Researcher: A tryptophan on a helix marks one edge of this site on Giardia N-alpha-acetyltransferase 30, and the design facing it is a 70-residue helical minibinder.

The target sequence is: MSVIEEHEGIVYRYYRDEADLRTVQNLFARELSEPYQIWTYRYFVEPWPTLTIFAESNEEIVGCCMANIETRSKSAKLDGVAKNPGVSHTDAASTYKRGYIGMISVIDAYKRRRIGQRLYMLVLKEMRNFGVTVISLETESDNIGALLFYESLGFRKMRLFSNYYMNGKNAYRMMKWLAPNID

The starting binder is: DDDRDEARKLFRQFMQLTSSNGNTPEAKEKAKRLYERLVQVVKSSSDEDAEYLQQIKRAMERLYEELLAQ

The predicted pose of the binder on its target:
């Protein structure tokens, strides 16, 4: 029911319940130097549960992608835009949806199998179903592996933020504009 | 964009602070300063950003409560 697909011995599935978050927290405590509090994972999952996708091998989680969606205005408010009160609100209130990738992580033993790429592609499909037209993320500016990974997926560096992380490291904002699917 | 970017930065720093250095008096004071800066960002923000910024503020409040309970 929650299974999306199986590919090369890896099962990809949706988030199901709280037990998944505790499993992810324990996994990342072993695999990352900076495990997050459980409330951080809940922040991503609760508003958009189908944008959290896990990769499993032998019924164990070996990777995940967590994402959300935000609605944004297509244009900055212009001086004098509201001069004609009878004008349709839909023209003035145009919005678009931006996907935000909070994390993509795969444990070391399963890296080099393109699991991170497949997790991204599955989350991208879900984002398209919600009408997302652009995806953004931040990553450490000196993490060459992450930069190459996202660039291979079509993301571009858009902005550098100084001292973005607690350890003083900088971040690139990376973004990808989604082309219409013509299939 | 500037208000959302600042809020996300504050939230990222808060997440890292609470995960790695959480229980020292210095960490708690820094967490308080980060939260207070977010409150000011929310207070000065436009209506179009309000829902997004309030979601971040609620998430940071929960993390702060967890920090203090330790």
């Amino acid at each position: 029911m929650s299974v999306i697909e199986e590919h090369e011995g890896i099962v990809y599935r949706y988030y199901r319940d709280e037990a998944d978050l505790r499993t992810v927290q324990n996994l990342f405590a072993r695999e990352l130097s900076e495990p997050y509090q459980i409330w951080t994972y809940r922040y991503f999952v609760e508003p958009w549960p189908t944008l959290t996708i896990f990769a499993e091998s032998n019924e164990e989680i070996v990777g995940c992608c967590m994402a959300n969606i935000e609605t944004r205005s297509k244009s900055a408010k212009l001086d004098g835009v509201a001069k004609n009160p009878g004008v349709s609100h839909t023209d003035a209130a145009s919005t678009y949806k931006r996907g935000y990738i909070g994390m993509i992580s795969v444990i070391d033993a399963y890296k080099r199998r393109r699991i991170g790429q497949r997790l991204y592609m599955l989350v991208l499909k879900e984002m398209r179903n919600f009408g997302v037209t652009v995806i953004s993320l931040e990553t450490e500016s000196d993490n060459i592996g992450a930069l190459l990974f996202y660039e291979s997926l079509g993301f571009r560096k858009m902005r550098l933020f100084s001292n973005y992380y607690m350890n003083g490291k900088n971040a690139y904002r990376m973004m990808k504009w989604l082309a219409p699917n013509i299939d | 964009d500037d208000d959302r970017d600042e809020a996300r930065k504050l939230f990222r720093q808060f997440m890292q602070l609470t995960s790695s250095n959480g229980n020292t008096p210095e960490a708690k004071e820094k967490a308080k300063r980060l939260y207070e800066r977010l409150v000011q960002v929310v207070k000065s923000s436009s209506d179009e950003d309000a829902e997004y910024l309030q979601q971040i503020k609620r998430a940071m409040e929960r993390l702060y409560e967890e920090l203090l309970a330790q």

Modeller: All the structures and binding outcomes here are computed, and none is measured.

Researcher: In binder helix 1, Gln16 lies against target Tyr165 and Met166 and hydrogen-bonds to the Met166 backbone. What does Q16T do?

Modeller: It scores above the start and becomes the parent sequence, the one further replacements build on. Thr16 keeps only the packing against Met166, so a compact side chain may matter more here than the hydrogen bond.

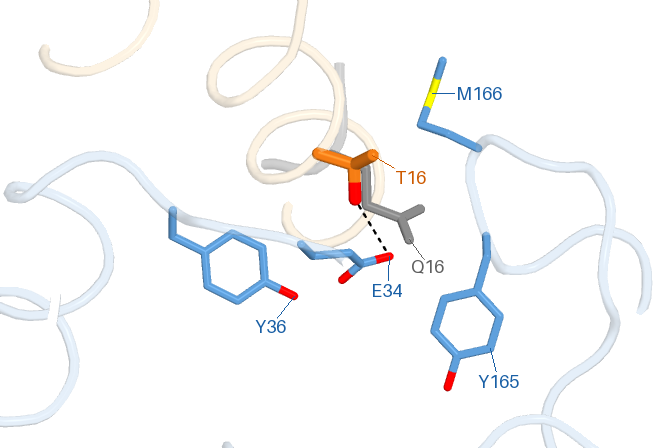
Q16T near target Tyr165 and Met166, with the old side chain gray, the new one orange and target residues blue. Only one of the repeated predictions is pictured each time, with dashes for its possible hydrogen bonds; the discussion ignores those that don't recur across predictions.

Researcher: Binder Asp5 forms salt bridges with target Arg159 and Arg173 and touches Phe161. Binder Gln13 hydrogen-bonds to the target backbone at Asn163 and Tyr164. What about D5Y+Q13I?

Modeller: That variant ranks far lower than the parent sequence, and no reliable complex emerges. Losing those polar interactions is a likely cause, though either replacement could be responsible.

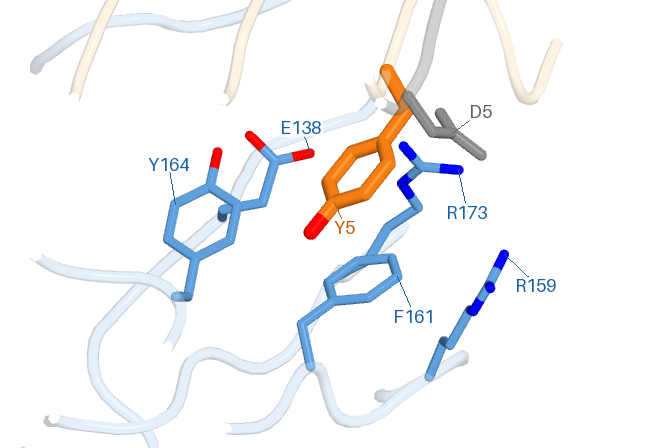
D5Y beside target Arg159, Phe161 and Arg173.

Researcher: Binder Arg12 hydrogen-bonds to target Tyr100 and the Gly102 backbone while resting on Tyr164. How does R12N fare?

Modeller: It is predicted to impair binding severely, and the binder's placement becomes uncertain. Asparagine is probably too short to reach arginine's partners.

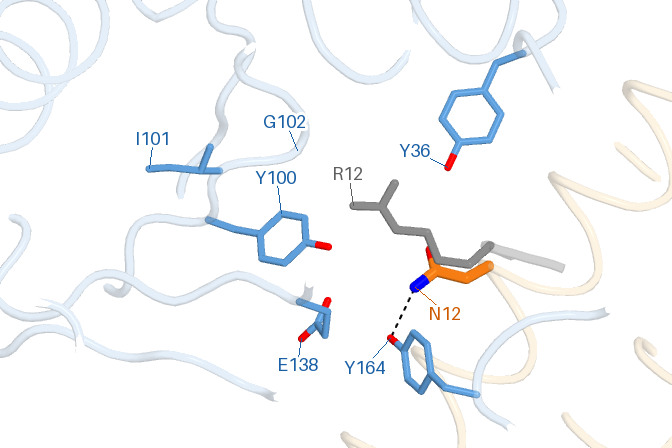
R12N among target Tyr100, Gly102 and Tyr164.

Researcher: And T16L, replacing the threonine that touches target Met166?

Modeller: It scores far below the parent sequence, with no dependable binding geometry. Perhaps this spot accepts small threonine or flexible, polar glutamine, but cannot fit leucine's forked, nonpolar end.

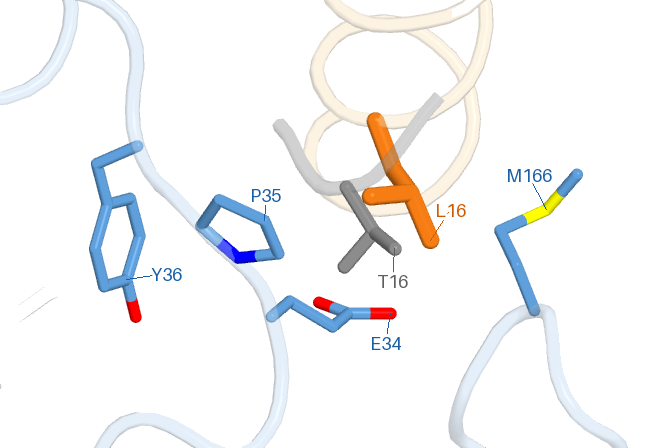
T16L near target Pro35, Tyr36 and Met166.

Researcher: In binder helix 3, Ala50 has no consistent target contact, and Tyr52 leans on target Glu70. What happens with A50Q+Y52F?

Modeller: The pair is predicted to improve binding and joins the parent sequence. Phe52 still meets Glu70, suggesting that the hydroxyl is dispensable, and Gln50 finds no regular partner. These contacts do not explain the gain or show which replacement supplies it.

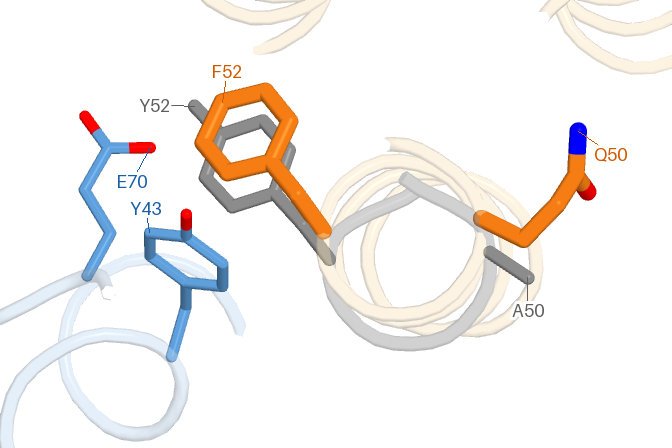
A50Q+Y52F with target Tyr43 and Glu70.

Researcher: Besides its hydrogen bonds, binder Gln13 nestles against target Tyr165 and Met166. What does Q13F give?

Modeller: It is predicted to be strongly deleterious, and the binder cannot be placed with confidence. Phenylalanine, like isoleucine earlier, lacks the amide that presumably fastens this position to the target's loop backbone.

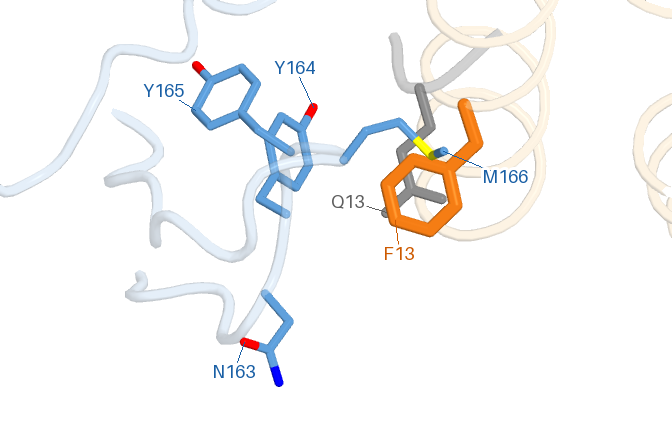
Q13F beside the target loop from Asn163 to Met166.

Researcher: Binder Phe52 touches target Glu70, and binder Leu63 sits against target Gln37 and Trp39. How about F52Y+L63N?

Modeller: This ranks lower. Both positions keep their partners, and binder Arg8 gains a salt bridge to target Glu138. Polar asparagine may cover the tryptophan less well than leucine, but restoring tyrosine could also contribute.

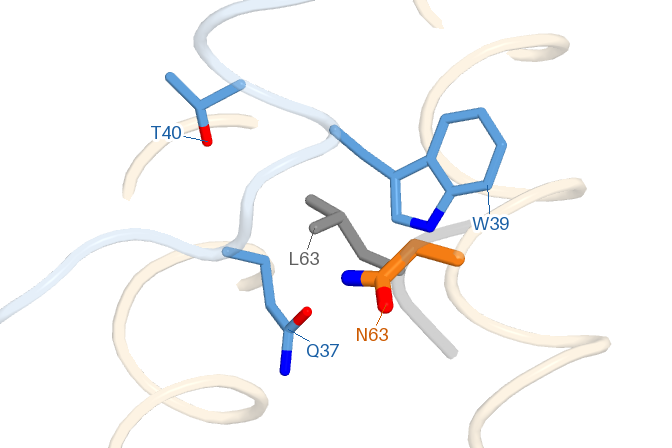
L63N near target Gln37, Trp39 and Thr40.

Researcher: Binder Lys9 lies along target Tyr164, while Lys30 in binder helix 2 only grazes target Met166. What is the prediction for K9P+K30L?

Modeller: The variant scores far below the parent sequence. Pro9 touches target Phe161 and Tyr164, and Leu30 remains marginal. The binder shifts, making new contacts but losing its links from Arg4 to target Glu70, Asp5 to target Arg159, and Arg12 to target Gly102. Proline plausibly distorts helix 1, although its effect is not isolated.

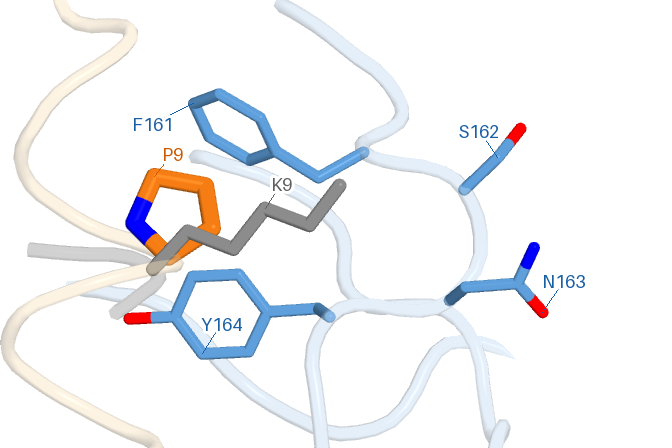
K9P beside target Phe161 and Tyr164.

Researcher: R12Q+S19F changes the arginine bonded to target Tyr100 and Gly102, plus a serine against target Pro35 and Tyr36. Where does it rank?

Modeller: It ranks far lower, without a trustworthy arrangement of the two chains. As with R12N, losing arginine's reach and charge may suffice, though a bulky Phe19 could add crowding.

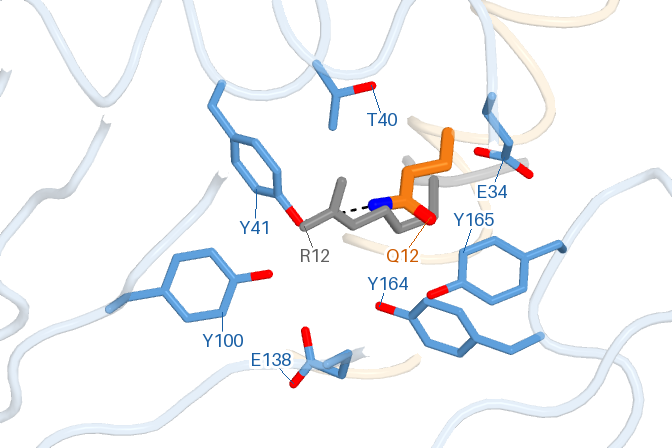
R12Q among target Tyr100, Glu138 and Tyr164.

Researcher: Asp2, in the binder's opening loop, forms a salt bridge with target Arg159, and binder Lys9 contacts target Tyr164. What about D2M+K9M?

Modeller: It is predicted to be neutral, so the parent sequence stays. Met2 has no lasting contact, while Met9 still rests on Tyr164. That salt bridge appears expendable.

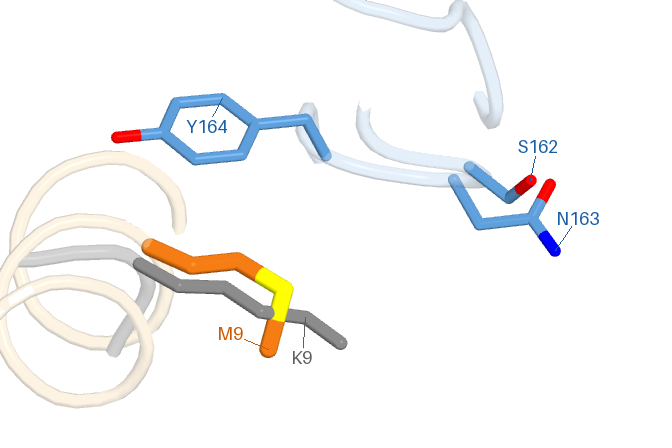
K9M, from D2M+K9M, near target Asn163 and Tyr164.

Researcher: And K9M alone, at that same contact with target Tyr164?

Modeller: It scores level with the parent sequence and is not kept. Met9 preserves the packing, and binder Leu17 picks up a contact with target Met166. Methionine probably stands in for lysine's hydrocarbon stem.

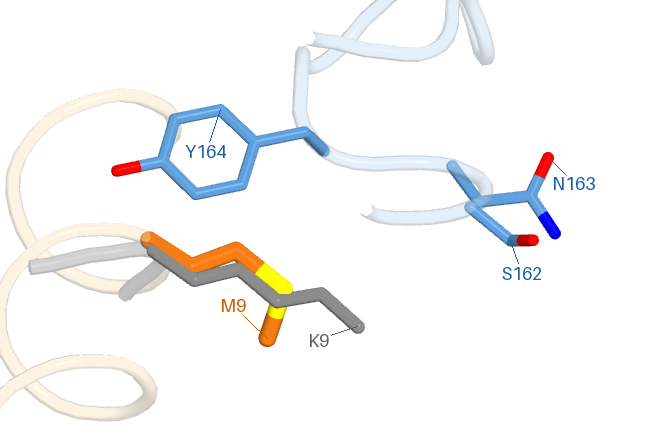
K9M beside target Ser162, Asn163 and Tyr164.

Researcher: Binder Asp1 pairs with target Arg72. What does D1M+K9M do, again replacing the lysine on target Tyr164?

Modeller: This combination is predicted to be beneficial and becomes the parent sequence. Met1 settles against target Phe161, Met9 keeps Tyr164, and binder Leu17 again meets target Met166. Binder Asp2 switches its salt bridge from target Arg159 to Arg72. Since K9M alone is neutral, the gain points to D1M, at least alongside Met9, perhaps through nonpolar packing on the phenyl ring.

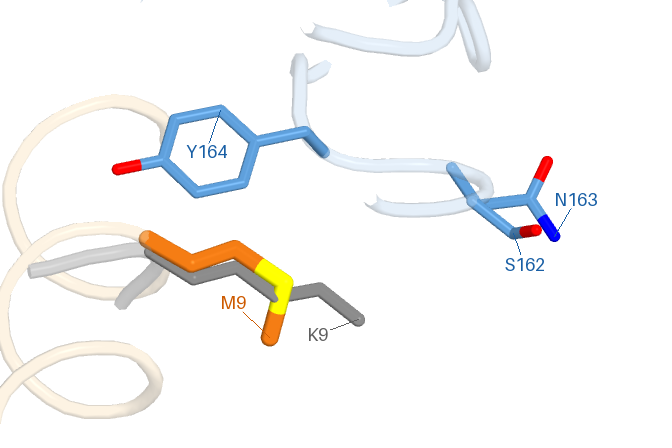
K9M, from D1M+K9M, near target Asn163 and Tyr164.

Researcher: Binder Arg4 forms a salt bridge with target Glu70, hydrogen-bonds to the Thr71 backbone and lies against the similarly charged Arg72. How does R4Y compare?

Modeller: It scores below the parent sequence. Tyr4 hydrogen-bonds to Glu70 and touches target Arg72 and Arg98, while binder Asp2 loses its salt bridge and binder Arg12 its bond to target Gly102. Pairing with Glu70 seems to outweigh any repulsion from Arg72.

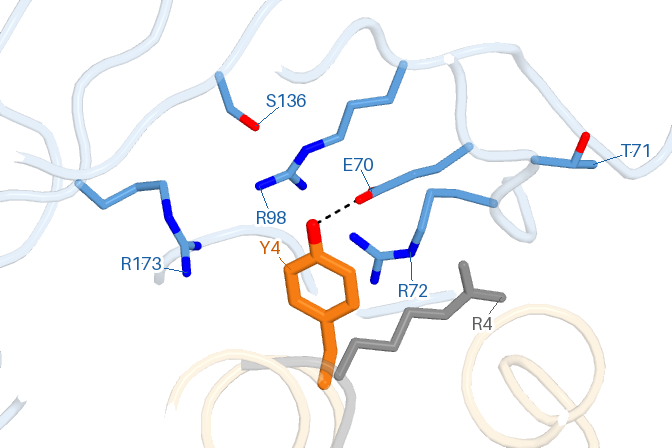
R4Y among target Glu70, Thr71, Arg72 and Arg98.

Researcher: What of L63M, at the leucine against target Gln37 and Trp39?

Modeller: The predicted effect is neutral, and leucine stays. Met63 keeps both partners, apparently an adequate nonpolar substitute. Binder Glu48 gains a hydrogen bond to target Ser73, while binder Thr18 loses its backbone bond to Gln37 and binder Glu66 its packing against Trp39.

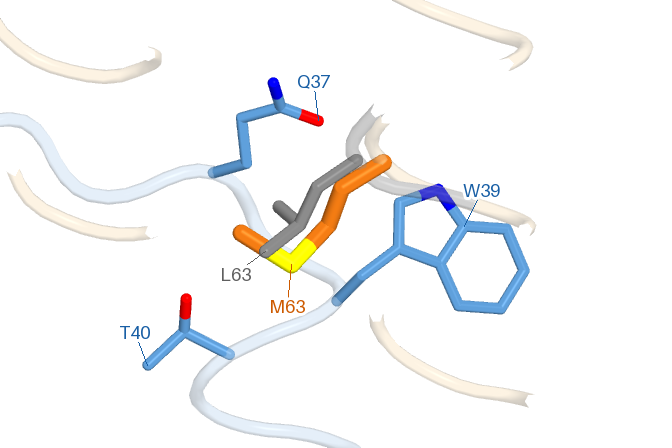
L63M beside target Gln37, Trp39 and Thr40.

Researcher: Binder Asp2 now pairs with target Arg72. What follows from D2N?

Modeller: It ranks about the same and is not adopted. Asn2 only brushes target Arg72 and Asp79, again suggesting that this position needs no charge.

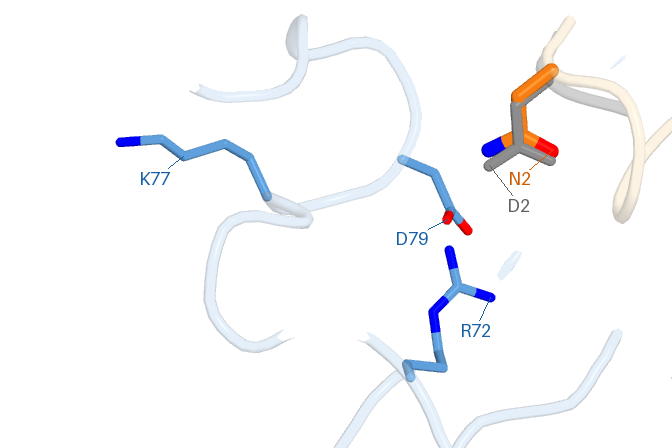
D2N near target Arg72, Lys77 and Asp79.

Researcher: And D2N+L63M, changing both the partner of target Arg72 and the leucine on target Gln37 and Trp39?

Modeller: Together they are also predicted to be neutral, leaving the parent sequence unchanged. Asn2 hardly reaches Arg72, Met63 holds its contacts, and binder Glu48 again bonds to target Ser73. Neither replacement seems to help the other.

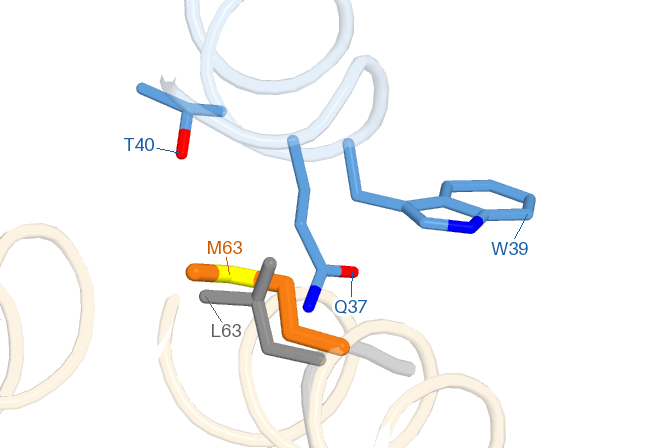
L63M, from D2N+L63M, beside target Gln37 and Trp39.

Researcher: In binder helix 3, Arg62 lies against target Trp39, and Leu67 has no persistent target contact. What does R62K+L67Y do?

Modeller: It is predicted to impair binding. Lys62 still touches Trp39, Tyr67 finds no steady partner, and binder Thr18 loses its backbone bond to target Gln37. Arginine's flat tip may suit the indole ring better, or Tyr67 may disturb the binder itself.

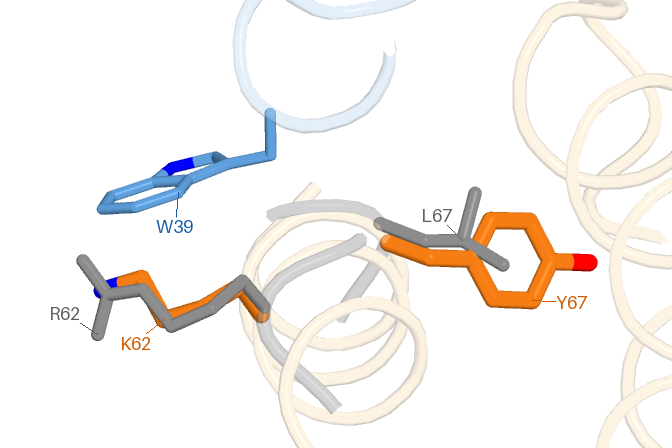
R62K+L67Y with target Trp39.

Researcher: Which design ranks highest overall?

Modeller: The one carrying D1M+K9M+Q16T+A50Q+Y52F, which scores far above the start and has a confidently predicted interface.

Its sequence is: MDDRDEARMLFRQFMTLTSSNGNTPEAKEKAKRLYERLVQVVKSSSDEDQEFLQQIKRAMERLYEELLAQ

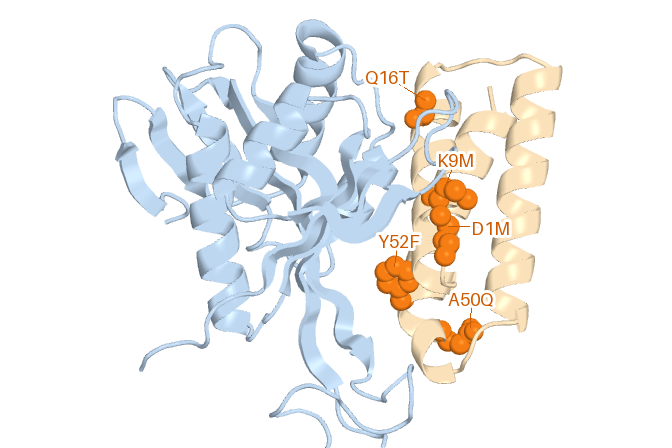
The whole final complex, with the target pale blue, the binder pale orange and side chains that differ from the start as orange spheres.

Researcher: So what does this target want from a binder?

Modeller: The predictions favor specific polar anchors on binder helix 1: a long Arg12 reaching target Tyr100 and Gly102, the Gln13 amide on the target's loop backbone, and a positive Arg4 by target Glu70. Binder Asp5, pairing with target Arg159 and Arg173, probably belongs with them, though it is never changed alone.

Around these, they favor binder Met1 on target Phe161 and compact Thr16 on target Met166. Lysine or methionine serves at binder position 9, and position 2 is permissive. On helix 3, the best design places Phe52 against target Glu70 and covers target Trp39 with Arg62 and Leu63, where methionine does as well as leucine.

They disfavor shortening binder Arg12, a nonpolar residue at 13, leucine at 16 and tyrosine at 4. Proline within helix 1 and asparagine at 63 also look worth avoiding, though that evidence comes only from paired replacements.